The surface this binder covers is mostly helical, with a short strand from the very start of the target's chain along one edge and the end of its chain close by. Greasy side chains make up much of it, and acidic and basic ones sit among them. The target is a pyrin domain-containing protein from Toxicofera, the group that includes snakes and many lizards, and the binder is a nanobody: a single antibody domain whose three loops, CDR1 to CDR3, usually do most of the gripping. Every structure and binding outcome here is a computed estimate, and only experiments could confirm it.

Target sequence: MIVNVRCTIENVLEDLTEDELRKFKANLRDYQVKPGYNNIPRGQLQKADALDLSDLLISFYNEDYAVEVAAAVLMASNCHPQAQRLLRAV
Starting binder sequence: QVQLQESGGGLVQPGGSLRLSCAASGRPLSLILSSWFRQAPGKEREFVATAFFANVGQFYADSVQGRFTVSRDNAKNTVYLQMNSLKPEDTAVYYCAIRILISSGLAVEYWGQGTQVTVSS

This is the structural model for those sequences.
């Protein structure tokens, strides 16, 4: 099965409530990314919706690391079902 | 084309351990992640664990956290699931899957055939 990585991230983030999305952005802002990468600036996160976040994650971290970052931040935000949905192969 | 072969399943007593293997054959590709899933009779398939290939990130379902460990041997193109402190509720068919990045931001996933794990006294 072939999937678009950015769309997959977007669809999972669209499942978050407004409060969950706010918490996700805060945790993403403070997430300790691995050497060689930069955190997404607060100004770009502040008004971002799920589509914007999916684009930012791919742009800053590429397809493989973006999935890892999104999953870790979802877990830190107590969005475990959404993190597991992102990590499921289907 | 990639093919996956699971092995290492079997019958084990509660509290016991098993190590599942998932050997990949075919073309080497830009791997994103490998995952383990399980399905008990009459239940939906559920997530067990994920490991990323380029990074050290590992993720586990709450029900297996602290008992299961994923690992890999890149020289053998093999992914492992070490299952300790096994419980009857771990009884299921275990599937391995890999997700491979191809061009244009697309990913493809491949599935193994499954291996049965039975935890029974």
């Amino acid at each position: 099965m072939i999937v678009n990585v950015r769309c997959t991230i977007e669809n999972v983030l669209e499942d978050l409530t407004e409060d969950e999305l706010r918490k996700f952005k805060a945790n993403l802002r403070d997430y300790q990314v691995k050497p060689g990468y930069n955190n997404i600036p607060r100004g770009q996160l502040q008004k971002a919706d799920a589509l914007d976040l999916s684009d930012l994650l791919i742009s800053f971290y590429n397809e493989d690391y973006a999935v890892e970052v999104a999953a870790a931040v979802l877990m830190a935000s107590n969005c475990h079902p959404q993190a597991q949905r992102l990590l499921r192969a289907v | 084309q990639v093919q996956l072969q699971e092995s290492g399943g079997g019958l084990v007593q509660p509290g016991g351990s098993l190590r599942l293997s998932c050997a990949a054959s075919g073309r080497p590709l830009s791997l994103i992640l490998s995952s383990w899933f399980r399905q008990a009779p009459g239940k939906e398939r559920e997530f067990v664990a994920t490991a990323f290939f380029a990074n050290v990130g590992q993720f586990y379902a709450d029900s297996v956290q602290g008992r299961f460990t994923v690992s890999r041997d890149n020289a053998k193109n093999t992914v492992y699931l070490q299952m300790n402190s096994l419980k009857p509720e771990d009884t299921a068919v275990y599937y391995c899957a890999i997700r491979i990045l191809i061009s244009s931001g697309l990913a493809v996933e491949y599935w193994g055939q499954g291996t049965q794990v039975t935890v029974s006294s």

Residues are numbered sequentially along each chain. In the starting model, the binder's CDR1 places Ile32 against the target's Asp64. Its CDR2 lays Phe52 and Phe59 over a helical patch around the target's Glu68 and Leu87. Its CDR3 runs along the target's first strand, pairing backbone to backbone through Gly105, Ala107 and Glu109, while the side chain of Arg99 reaches the backbone of the target's Arg88. This design is the first current lead, and each step below is compared with whichever design leads at the time.

Problem: The first step changes two CDR3 residues, R99Y/L101I. In the current lead, Arg99 hydrogen-bonds through its side chain to the backbone of the target's Arg88, and Leu101 packs against the target's Glu63. If the binder carried R99Y/L101I, would its predicted binding to the target get stronger?

Solution: No, it is predicted to weaken instead, and by a wide margin, so the lead is unchanged. The model finds no placement it can trust for the variant, which leaves its new contacts unknown. One plausible factor is that tyrosine offers fewer hydrogen-bonding groups than arginine, though the two substitutions can't be separated.

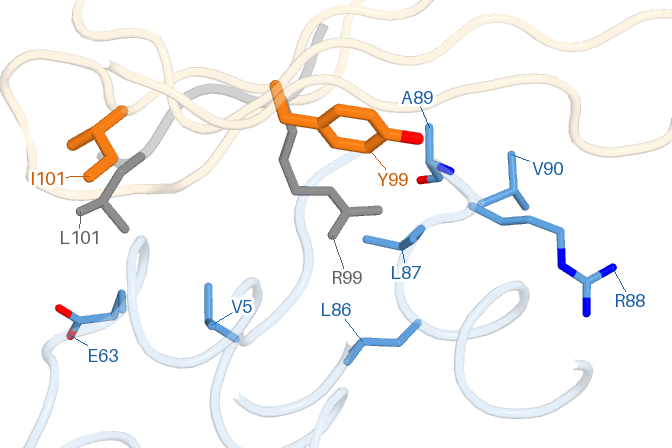
Close-up of R99Y/L101I laid onto the earlier design's pose, with old side chains gray, new ones orange and target residues such as Glu63, Arg88 and Val90 blue. Dashes in these pictures mark polar contacts in a single prediction; the text follows the consensus of the predictions, so the two can differ.

Problem: The next step is I32S/I100N/E109P. Ile32 in CDR1 packs against the target's Asp64. Ile100 in CDR3 has no steady contact. Glu109, late in CDR3, pairs its backbone with that of the target's Met1, packs on Ala89 and hydrogen-bonds to the backbone of Val90. I'd be much obliged if you could tell me whether I32S/I100N/E109P improves the predicted affinity of this binder for the target.

Solution: No, predicted affinity drops sharply, and none of the three is kept. No reliable pose emerges, so the new contacts can't be described. Proline is poor at backbone hydrogen bonding, which may hurt at position 109, but the other two changes may also contribute.

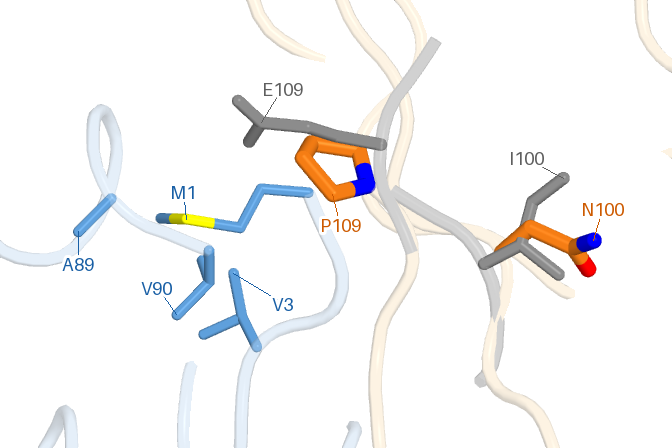
Close-up of E109P and I100N, with the target's Met1, Val3, Ala89 and Val90.

Problem: This step makes four substitutions, G57T/S103G/L106Y/V108E. Gly57 in CDR2 hydrogen-bonds through its backbone to the target's Glu68. The rest are in CDR3: Ser103 touches nothing steadily, Leu106 packs on the target's Ile2 and Asn4, and Val108 packs on Ile2. After G57T/S103G/L106Y/V108E, is the binder predicted to bind the target more or less avidly?

Solution: More avidly, according to the prediction, and all four substitutions carry forward in a new current lead. Thr57 now hydrogen-bonds to the target's Glu68 and packs on it, Tyr106 adds Val3 to its contacts, and Glu108 still packs on Ile2. Gly103 remains without a contact. There are small costs: Asn55 no longer packs on the target's Lys34, nor Phe59 on Glu68. Tyrosine's larger, aromatic side chain may help along the strand, but the gain belongs to the set.

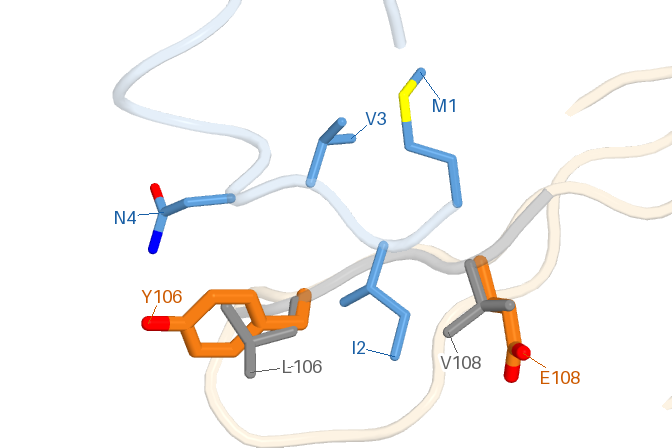
Close-up of L106Y and V108E, with the target's Met1, Ile2, Val3 and Asn4.

Problem: Now comes I32W/L33R/N55T/A107P. In CDR1, Ile32 packs on the target's Asp64 and Leu33 just grazes Val67, Leu87 and Val90. Asn55 in CDR2 hydrogen-bonds to and packs on the target's Glu68. Ala107 in CDR3 pairs its backbone with that of the target's Val3. Is the I32W/L33R/N55T/A107P variant predicted to outperform the current lead at binding?

Solution: No, it is predicted to underperform badly, and the lead stands. The variant's position on the target is too uncertain to read any contacts. As at position 109, proline may cost a backbone pairing, this time with the target's Val3. With four substitutions together, that remains a suspicion.

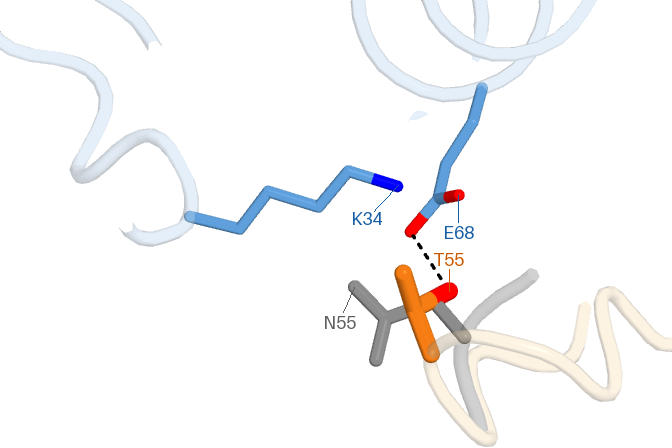
Close-up of N55T, with the target's Lys34 and Glu68.

Problem: The step here is L33F/F52I/R99L. Leu33 in CDR1 makes only light contact with the target's Val67, Leu87 and Val90. Phe52 in CDR2 packs on Val67, Glu68 and Leu87. Arg99 in CDR3 now hydrogen-bonds through its side chain to the backbone of both Arg88 and Val90, and packs on Val90. Would you expect L33F/F52I/R99L to loosen this binder's predicted hold on the target?

Solution: Yes, the hold is predicted to loosen greatly, and the substitutions are dropped. The modelled pose is too unsure to show what replaces the old contacts. Leucine's side chain can't hydrogen-bond as arginine's does, which could explain part of the loss.

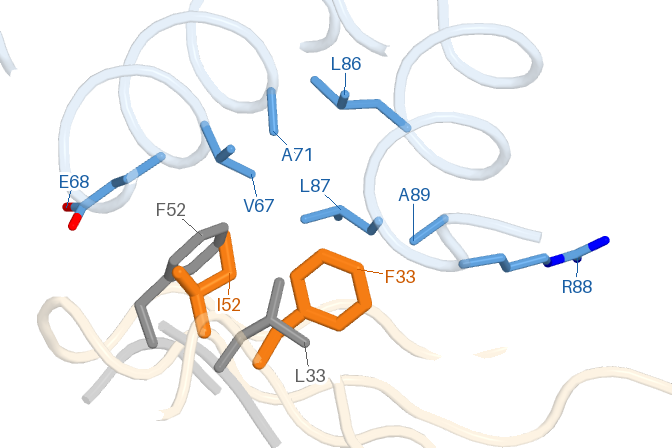
Close-up of L33F and F52I, with target residues including Val67, Glu68, Leu87 and Arg88.

Problem: Four positions change in L33H/F52E/F59L/R99F. Leu33 and Phe52 have the contacts just described, as does Arg99. Phe59, also in CDR2, packs on the target's Ala71, Ala72, Met75 and Leu87. Would it be possible for you to tell me how predicted binding shifts, if at all, with the L33H/F52E/F59L/R99F variant of this binder?

Solution: It is predicted to shift downward, and far, so the current lead is retained. Again the model commits to no clear pose. F52E probably does harm by setting a negative charge near the target's Glu68, which is also negative, but the step doesn't test it alone.

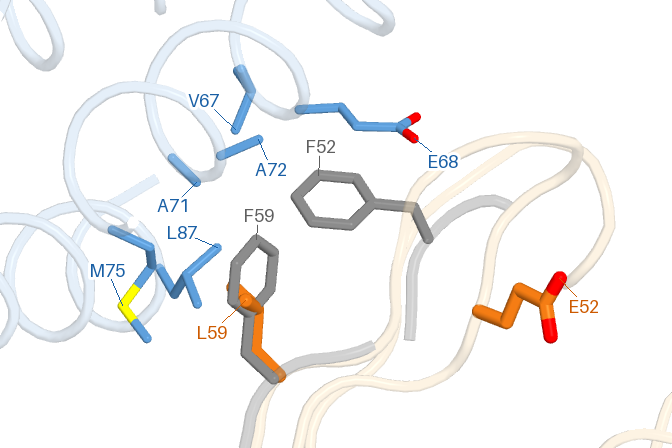
Close-up of F59L and F52E laid onto the earlier design's pose, with the target's Val67, Glu68, Ala71, Ala72, Met75 and Leu87.

Problem: This step is T50P/T57G/I102R/Y106S, and T57G restores the starting residue. In CDR2, Thr50 packs on the target's Leu87, and Thr57 hydrogen-bonds to and packs on Glu68. In CDR3, Ile102 packs on the target's Ile2, and Tyr106 on Ile2, Val3 and Asn4. If the binder carried T50P/T57G/I102R/Y106S, would its predicted binding to the target get stronger?

Solution: No, it is predicted to become much weaker, and nothing carries forward. The variant's contacts can't be resolved with any confidence. Serine is far smaller than tyrosine and may leave the strand poorly covered, though any of the four could share the blame.

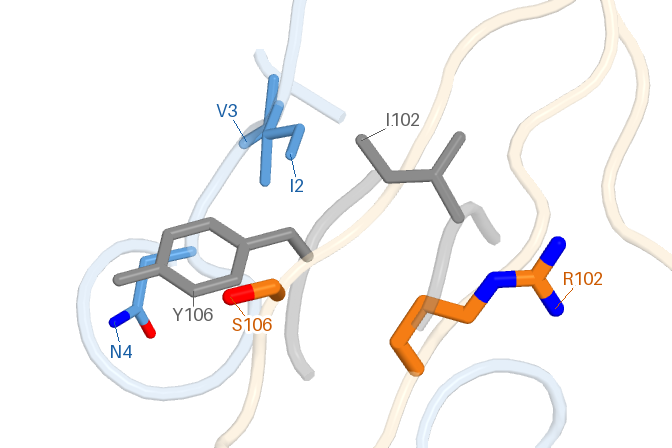
Close-up of Y106S and I102R, with the target's Ile2, Val3 and Asn4.

Problem: Three acidic residues arrive in T50D/I102D/E108D. Thr50 in CDR2 packs on the target's Leu87, while Ile102 and Glu108 in CDR3 both pack on Ile2. I'd be much obliged if you could tell me whether T50D/I102D/E108D improves the predicted affinity of this binder for the target.

Solution: No, predicted affinity falls steeply, and the lead keeps its original residues. No dependable pose is available. T50D and I102D put negative charges where the partners, Leu87 and Ile2, are greasy, which is a likely source of trouble. E108D keeps its charge and only shortens the side chain, so its share is unclear.

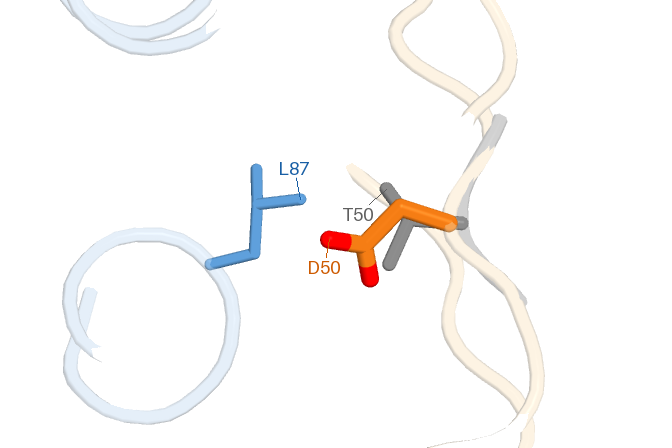
Close-up of T50D laid onto the earlier design's pose, with the target's Leu87.

Problem: The step is I102S/E109Q, both in CDR3. Ile102 packs on the target's Ile2. Glu109 in the current lead has just one steady interaction, the backbone pairing with the target's Met1. After I102S/E109Q, is the binder predicted to bind the target more or less avidly?

Solution: More avidly, the prediction says, and both substitutions join the current lead. Ser102 loses touch with the target. Gln109 keeps the pairing with Met1, packs on Met1 and Val90, and hydrogen-bonds through its side chain to the backbone of Ala89 and Val90. One less welcome change is that the binder's Arg45, in the framework, now sits near the target's Arg88, which has the same charge. Glutamine's neutral, polar side chain seems to suit this spot, but I102S comes with it.

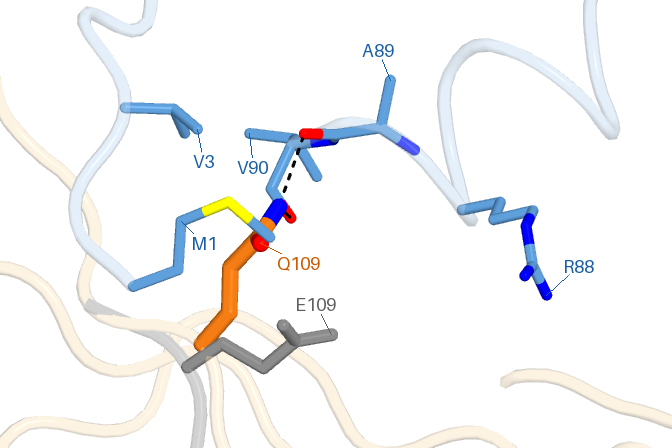
Close-up of E109Q, with the target's Met1, Val3, Arg88, Ala89 and Val90.

Problem: Next is G105I/Y106W/Q109T, again in CDR3. Gly105 pairs its backbone with that of the target's Val5. Tyr106 packs on Ile2, Val3 and Asn4, and Gln109 has the contacts just described. Is the G105I/Y106W/Q109T variant predicted to outperform the current lead at binding?

Solution: No, it is predicted to fall well short, and the lead doesn't change. Its pose is too doubtful for contacts to be assigned. Isoleucine adds bulk where glycine has no side chain at all, and that may be hard to accommodate, but the three substitutions can't be told apart.

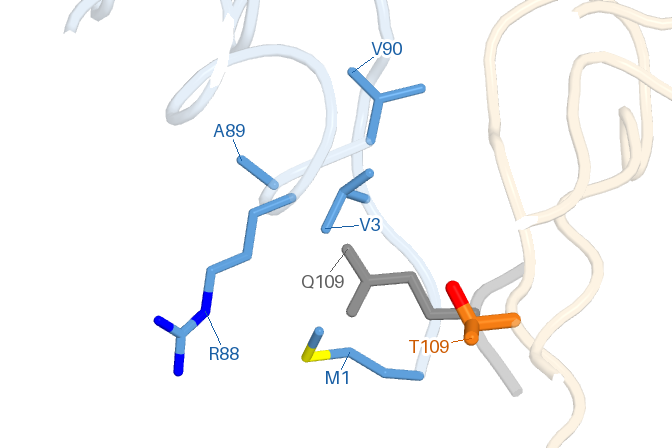
Close-up of Q109T, with the target's Met1, Val3, Arg88, Ala89 and Val90.

Problem: Two neighbours in CDR1 change in I32M/L33T. Ile32 packs on the target's Asp64, and Leu33 has only its slight contact with Val67, Leu87 and Val90. Would you expect I32M/L33T to loosen this binder's predicted hold on the target?

Solution: Yes, it is predicted to loosen considerably, so both are left out. This time the contacts can be read. Met32 has no steady partner, while Thr33 gains a hydrogen bond to the target's Asp64. Further away, Gln109 loses its hydrogen bond to the backbone of Ala89. The new polar contact apparently doesn't make up for what isoleucine and leucine provided.

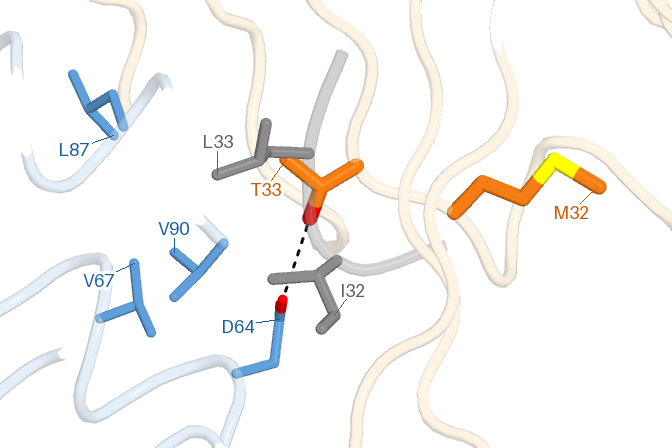
Close-up of L33T and I32M, with the target's Asp64, Val67, Leu87 and Val90.

Problem: This step is N55T/S104R/A107T. In the current lead, Asn55 in CDR2 no longer has a steady contact, and neither does Ser104 in CDR3. Ala107 pairs its backbone with that of the target's Val3. Would it be possible for you to tell me how predicted binding shifts, if at all, with the N55T/S104R/A107T variant of this binder?

Solution: It isn't predicted to shift noticeably, and the lead stays as it is. Thr55 hydrogen-bonds to the target's Glu68 and packs on it, Arg104 only brushes Glu63, and Thr107 preserves the backbone pairing. Meanwhile, Leu101 stops packing on Glu63. The gains and the loss may roughly cancel.

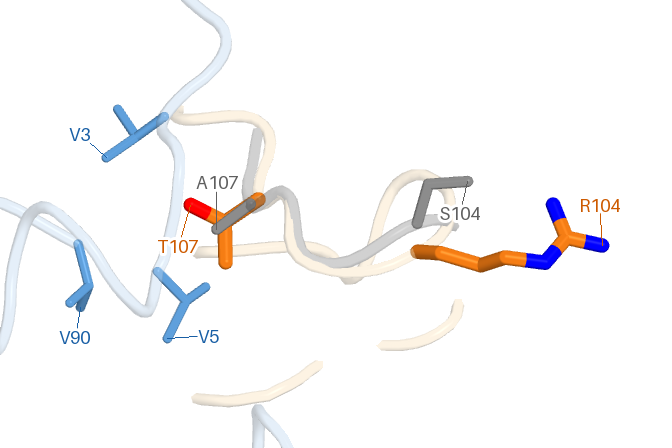
Close-up of A107T and S104R, with the target's Val3, Val5 and Val90.

Problem: Two mild-looking changes make up I32L/F52Y. Ile32 in CDR1 packs on the target's Asp64, and Phe52 in CDR2 packs on Val67, Glu68 and Leu87. If the binder carried I32L/F52Y, would its predicted binding to the target get stronger?

Solution: No, it is predicted to weaken markedly, and neither substitution is adopted. The model gives no trustworthy pose. Leucine is as greasy as isoleucine, and tyrosine is as aromatic as phenylalanine, so simple chemistry doesn't explain a drop this large.

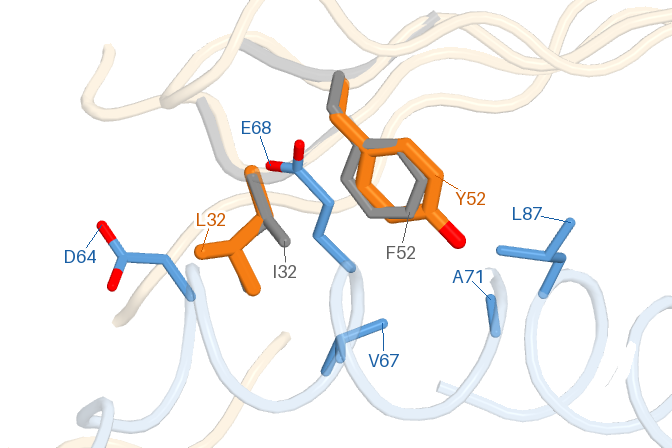
Close-up of F52Y and I32L laid onto the earlier design's pose, with the target's Asp64, Val67, Glu68, Ala71 and Leu87.

Problem: The step is A54K/N55T/S104R. Ala54 and Asn55 in CDR2 and Ser104 in CDR3 all lack steady contacts in the current lead. N55T and S104R have already appeared together, alongside A107T. I'd be much obliged if you could tell me whether A54K/N55T/S104R improves the predicted affinity of this binder for the target.

Solution: Yes, predicted affinity improves, and all three enter the current lead. Lys54 forms a salt bridge with the target's Asp64, and Thr55 hydrogen-bonds to and packs on Glu68. Arg104 finds no steady partner. Since N55T and S104R brought no clear gain in their earlier company, the opposite charges of Lys54 and Asp64 are the likeliest source, though A54K isn't tested alone.

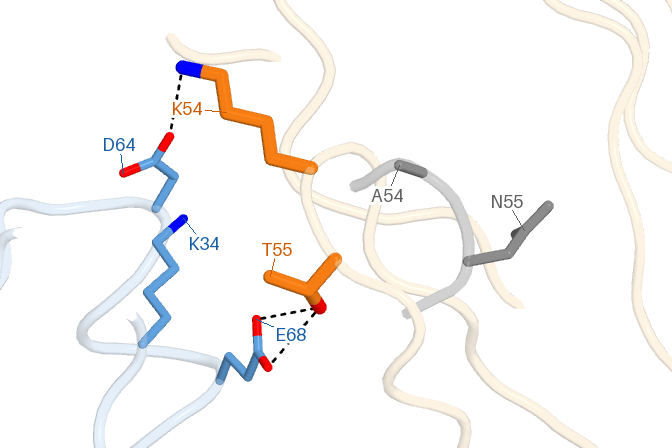
Close-up of N55T and A54K, with the old binder laid onto the new pose and the target's Lys34, Asp64 and Glu68.

Problem: Now I32R/Y106L. Ile32 packs on the target's Asp64, and Tyr106 packs on Ile2, Val3 and Asn4. Y106L brings back the starting residue in CDR3. After I32R/Y106L, is the binder predicted to bind the target more or less avidly?

Solution: Much less avidly, by the prediction, and the current lead remains. Arg32 has no steady contact, despite its charge being opposite to that of Asp64, and Leu106 loses Val3. Some contacts are gained: Arg99 to the backbone of the target's Leu87, the backbone of Gly105 to Glu63, and Trp111 against Arg88. The smaller Leu106 may cover the strand less well, but the balance of contacts doesn't explain so large a fall.

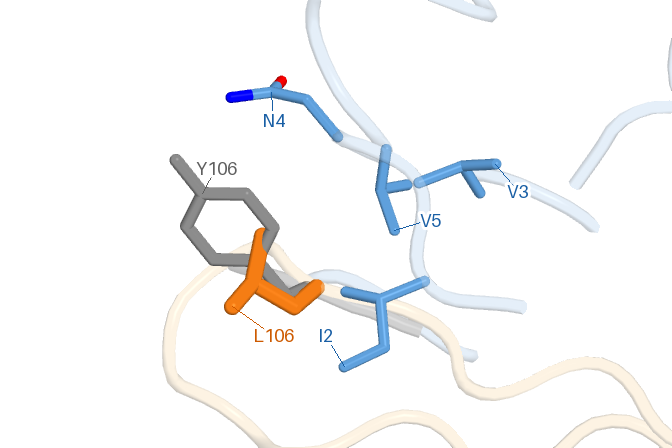
Close-up of Y106L, with the target's Ile2, Val3, Asn4 and Val5.

Problem: This step is L31K/A107T. Leu31 in CDR1 makes no steady contact, and Ala107 in CDR3 pairs its backbone with that of the target's Val3. Is the L31K/A107T variant predicted to outperform the current lead at binding?

Solution: No, the two are predicted to perform alike, so the lead is kept. Lys31 still touches nothing steadily. Thr107 holds the pairing and also packs on the target's Val5. Arg99 gains a hydrogen bond to the backbone of Leu87, and the backbone of Gly105 gains one to Glu63. Why these extras bring no predicted benefit isn't clear from the contacts.

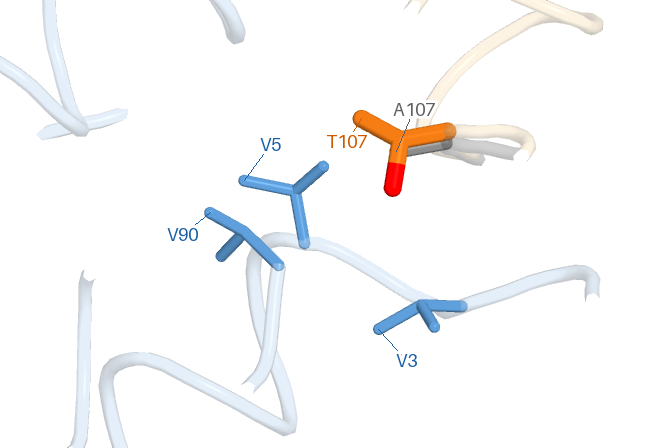
Close-up of A107T, with the target's Val3, Val5 and Val90.

Problem: Four contact residues change in F52I/F59I/R99A/Y106R. In CDR2, Phe52 packs on the target's Val67, Glu68 and Leu87, and Phe59 on Ala71, Ala72, Met75 and Leu87. In CDR3, Arg99 bonds to the backbone of Arg88 and Val90, and Tyr106 packs on Ile2, Val3 and Asn4. Would you expect F52I/F59I/R99A/Y106R to loosen this binder's predicted hold on the target?

Solution: Yes, it is predicted to loosen severely, and the lead is untouched. No new contact can be assigned with confidence. Two aromatic rings give way to smaller side chains on the helical patch, a likely part of the loss, but all four positions may matter.

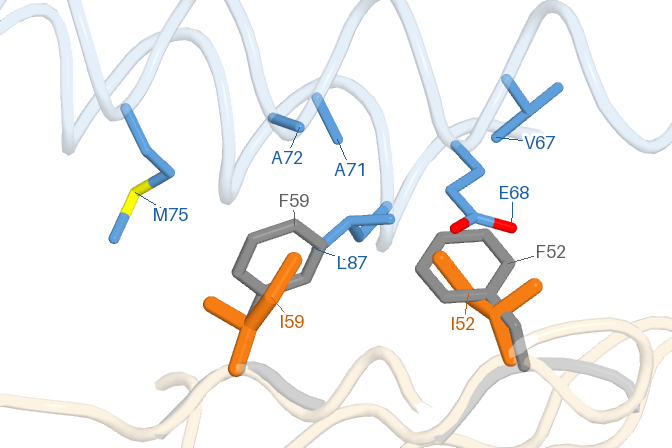
Close-up of F59I and F52I laid onto the earlier design's pose, with the target's Val67, Glu68, Ala71, Ala72, Met75 and Leu87.

Problem: The step is I32A/A107T. Ile32 packs on the target's Asp64, and Ala107 pairs its backbone with that of Val3. Would it be possible for you to tell me how predicted binding shifts, if at all, with the I32A/A107T variant of this binder?

Solution: It is predicted to shift strongly downward, and neither substitution is carried forward. Ala32 loses its contact, the salt bridge between Lys54 and the target's Asp64 disappears, and Glu108 leaves Ile2. Thr107 keeps its pairing and packs on Val90. New hydrogen bonds, including one from the binder's Asp62 to the target's His80, don't compensate. Because A107T makes little predicted difference in other company, the smaller side chain at position 32 is the likelier culprit.

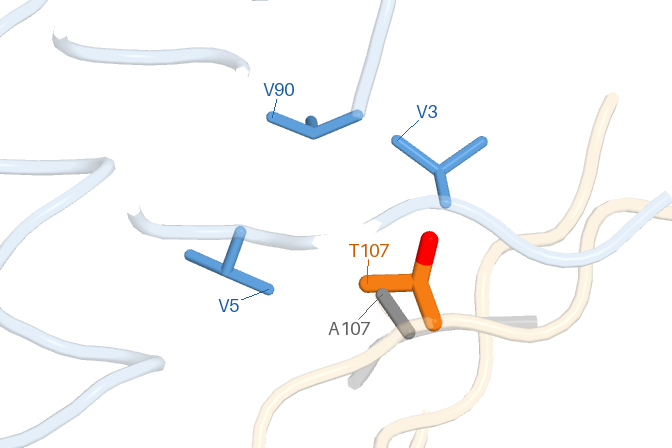
Close-up of A107T, with the target's Val3, Val5 and Val90.

The overall best is therefore the lead set by A54K/N55T/S104R, on top of G57T/S103G/L106Y/V108E and I102S/E109Q. It is predicted to bind far better than the starting design, with a confidently modelled interface.

Final binder sequence: QVQLQESGGGLVQPGGSLRLSCAASGRPLSLILSSWFRQAPGKEREFVATAFFKTVTQFYADSVQGRFTVSRDNAKNTVYLQMNSLKPEDTAVYYCAIRILSGRGYAEQYWGQGTQVTVSS

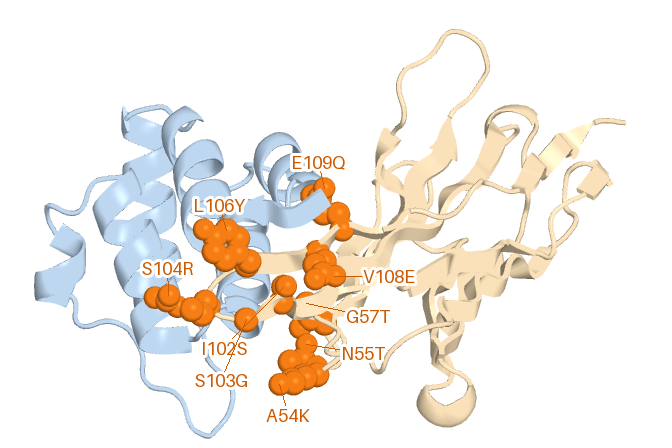
The whole final complex, with the target pale blue, the binder pale orange and the side chains that differ from the start shown as orange spheres.

What does this target want from a binder? On the helical patch, the predictions favor phenylalanine at positions 52 and 59, facing the target's Val67, Ala71, Met75 and Leu87. Every replacement tried there falls in a far weaker variant, though always in company. Beside them, the target's acidic Glu68 and Asp64 appear to welcome small hydrogen-bonding residues at 55 and 57 and a positive charge at 54. Added acid near this patch is best avoided.

Position 32 favors isoleucine. Serine, tryptophan, methionine, leucine, arginine and alanine all appear in much weaker variants, so greasiness alone isn't enough. Leu33 touches the target only lightly, yet no variant that changes it does well either. Arg99 also looks worth keeping, for its reach to the target's backbone near the end of the chain.

Along the target's first strand, the predictions favor leaving the backbone pairing of CDR3 intact: glycine at 105, no proline at 107 or 109, and alanine or threonine at 107. Tyrosine at 106 and glutamine at 109 belong to the designs that improve, and the alternatives tried after them don't. Position 102 seems to tolerate serine, while charged residues there appear only in weak variants. Since most substitutions arrive in groups, these are leanings to test one at a time, then at the bench.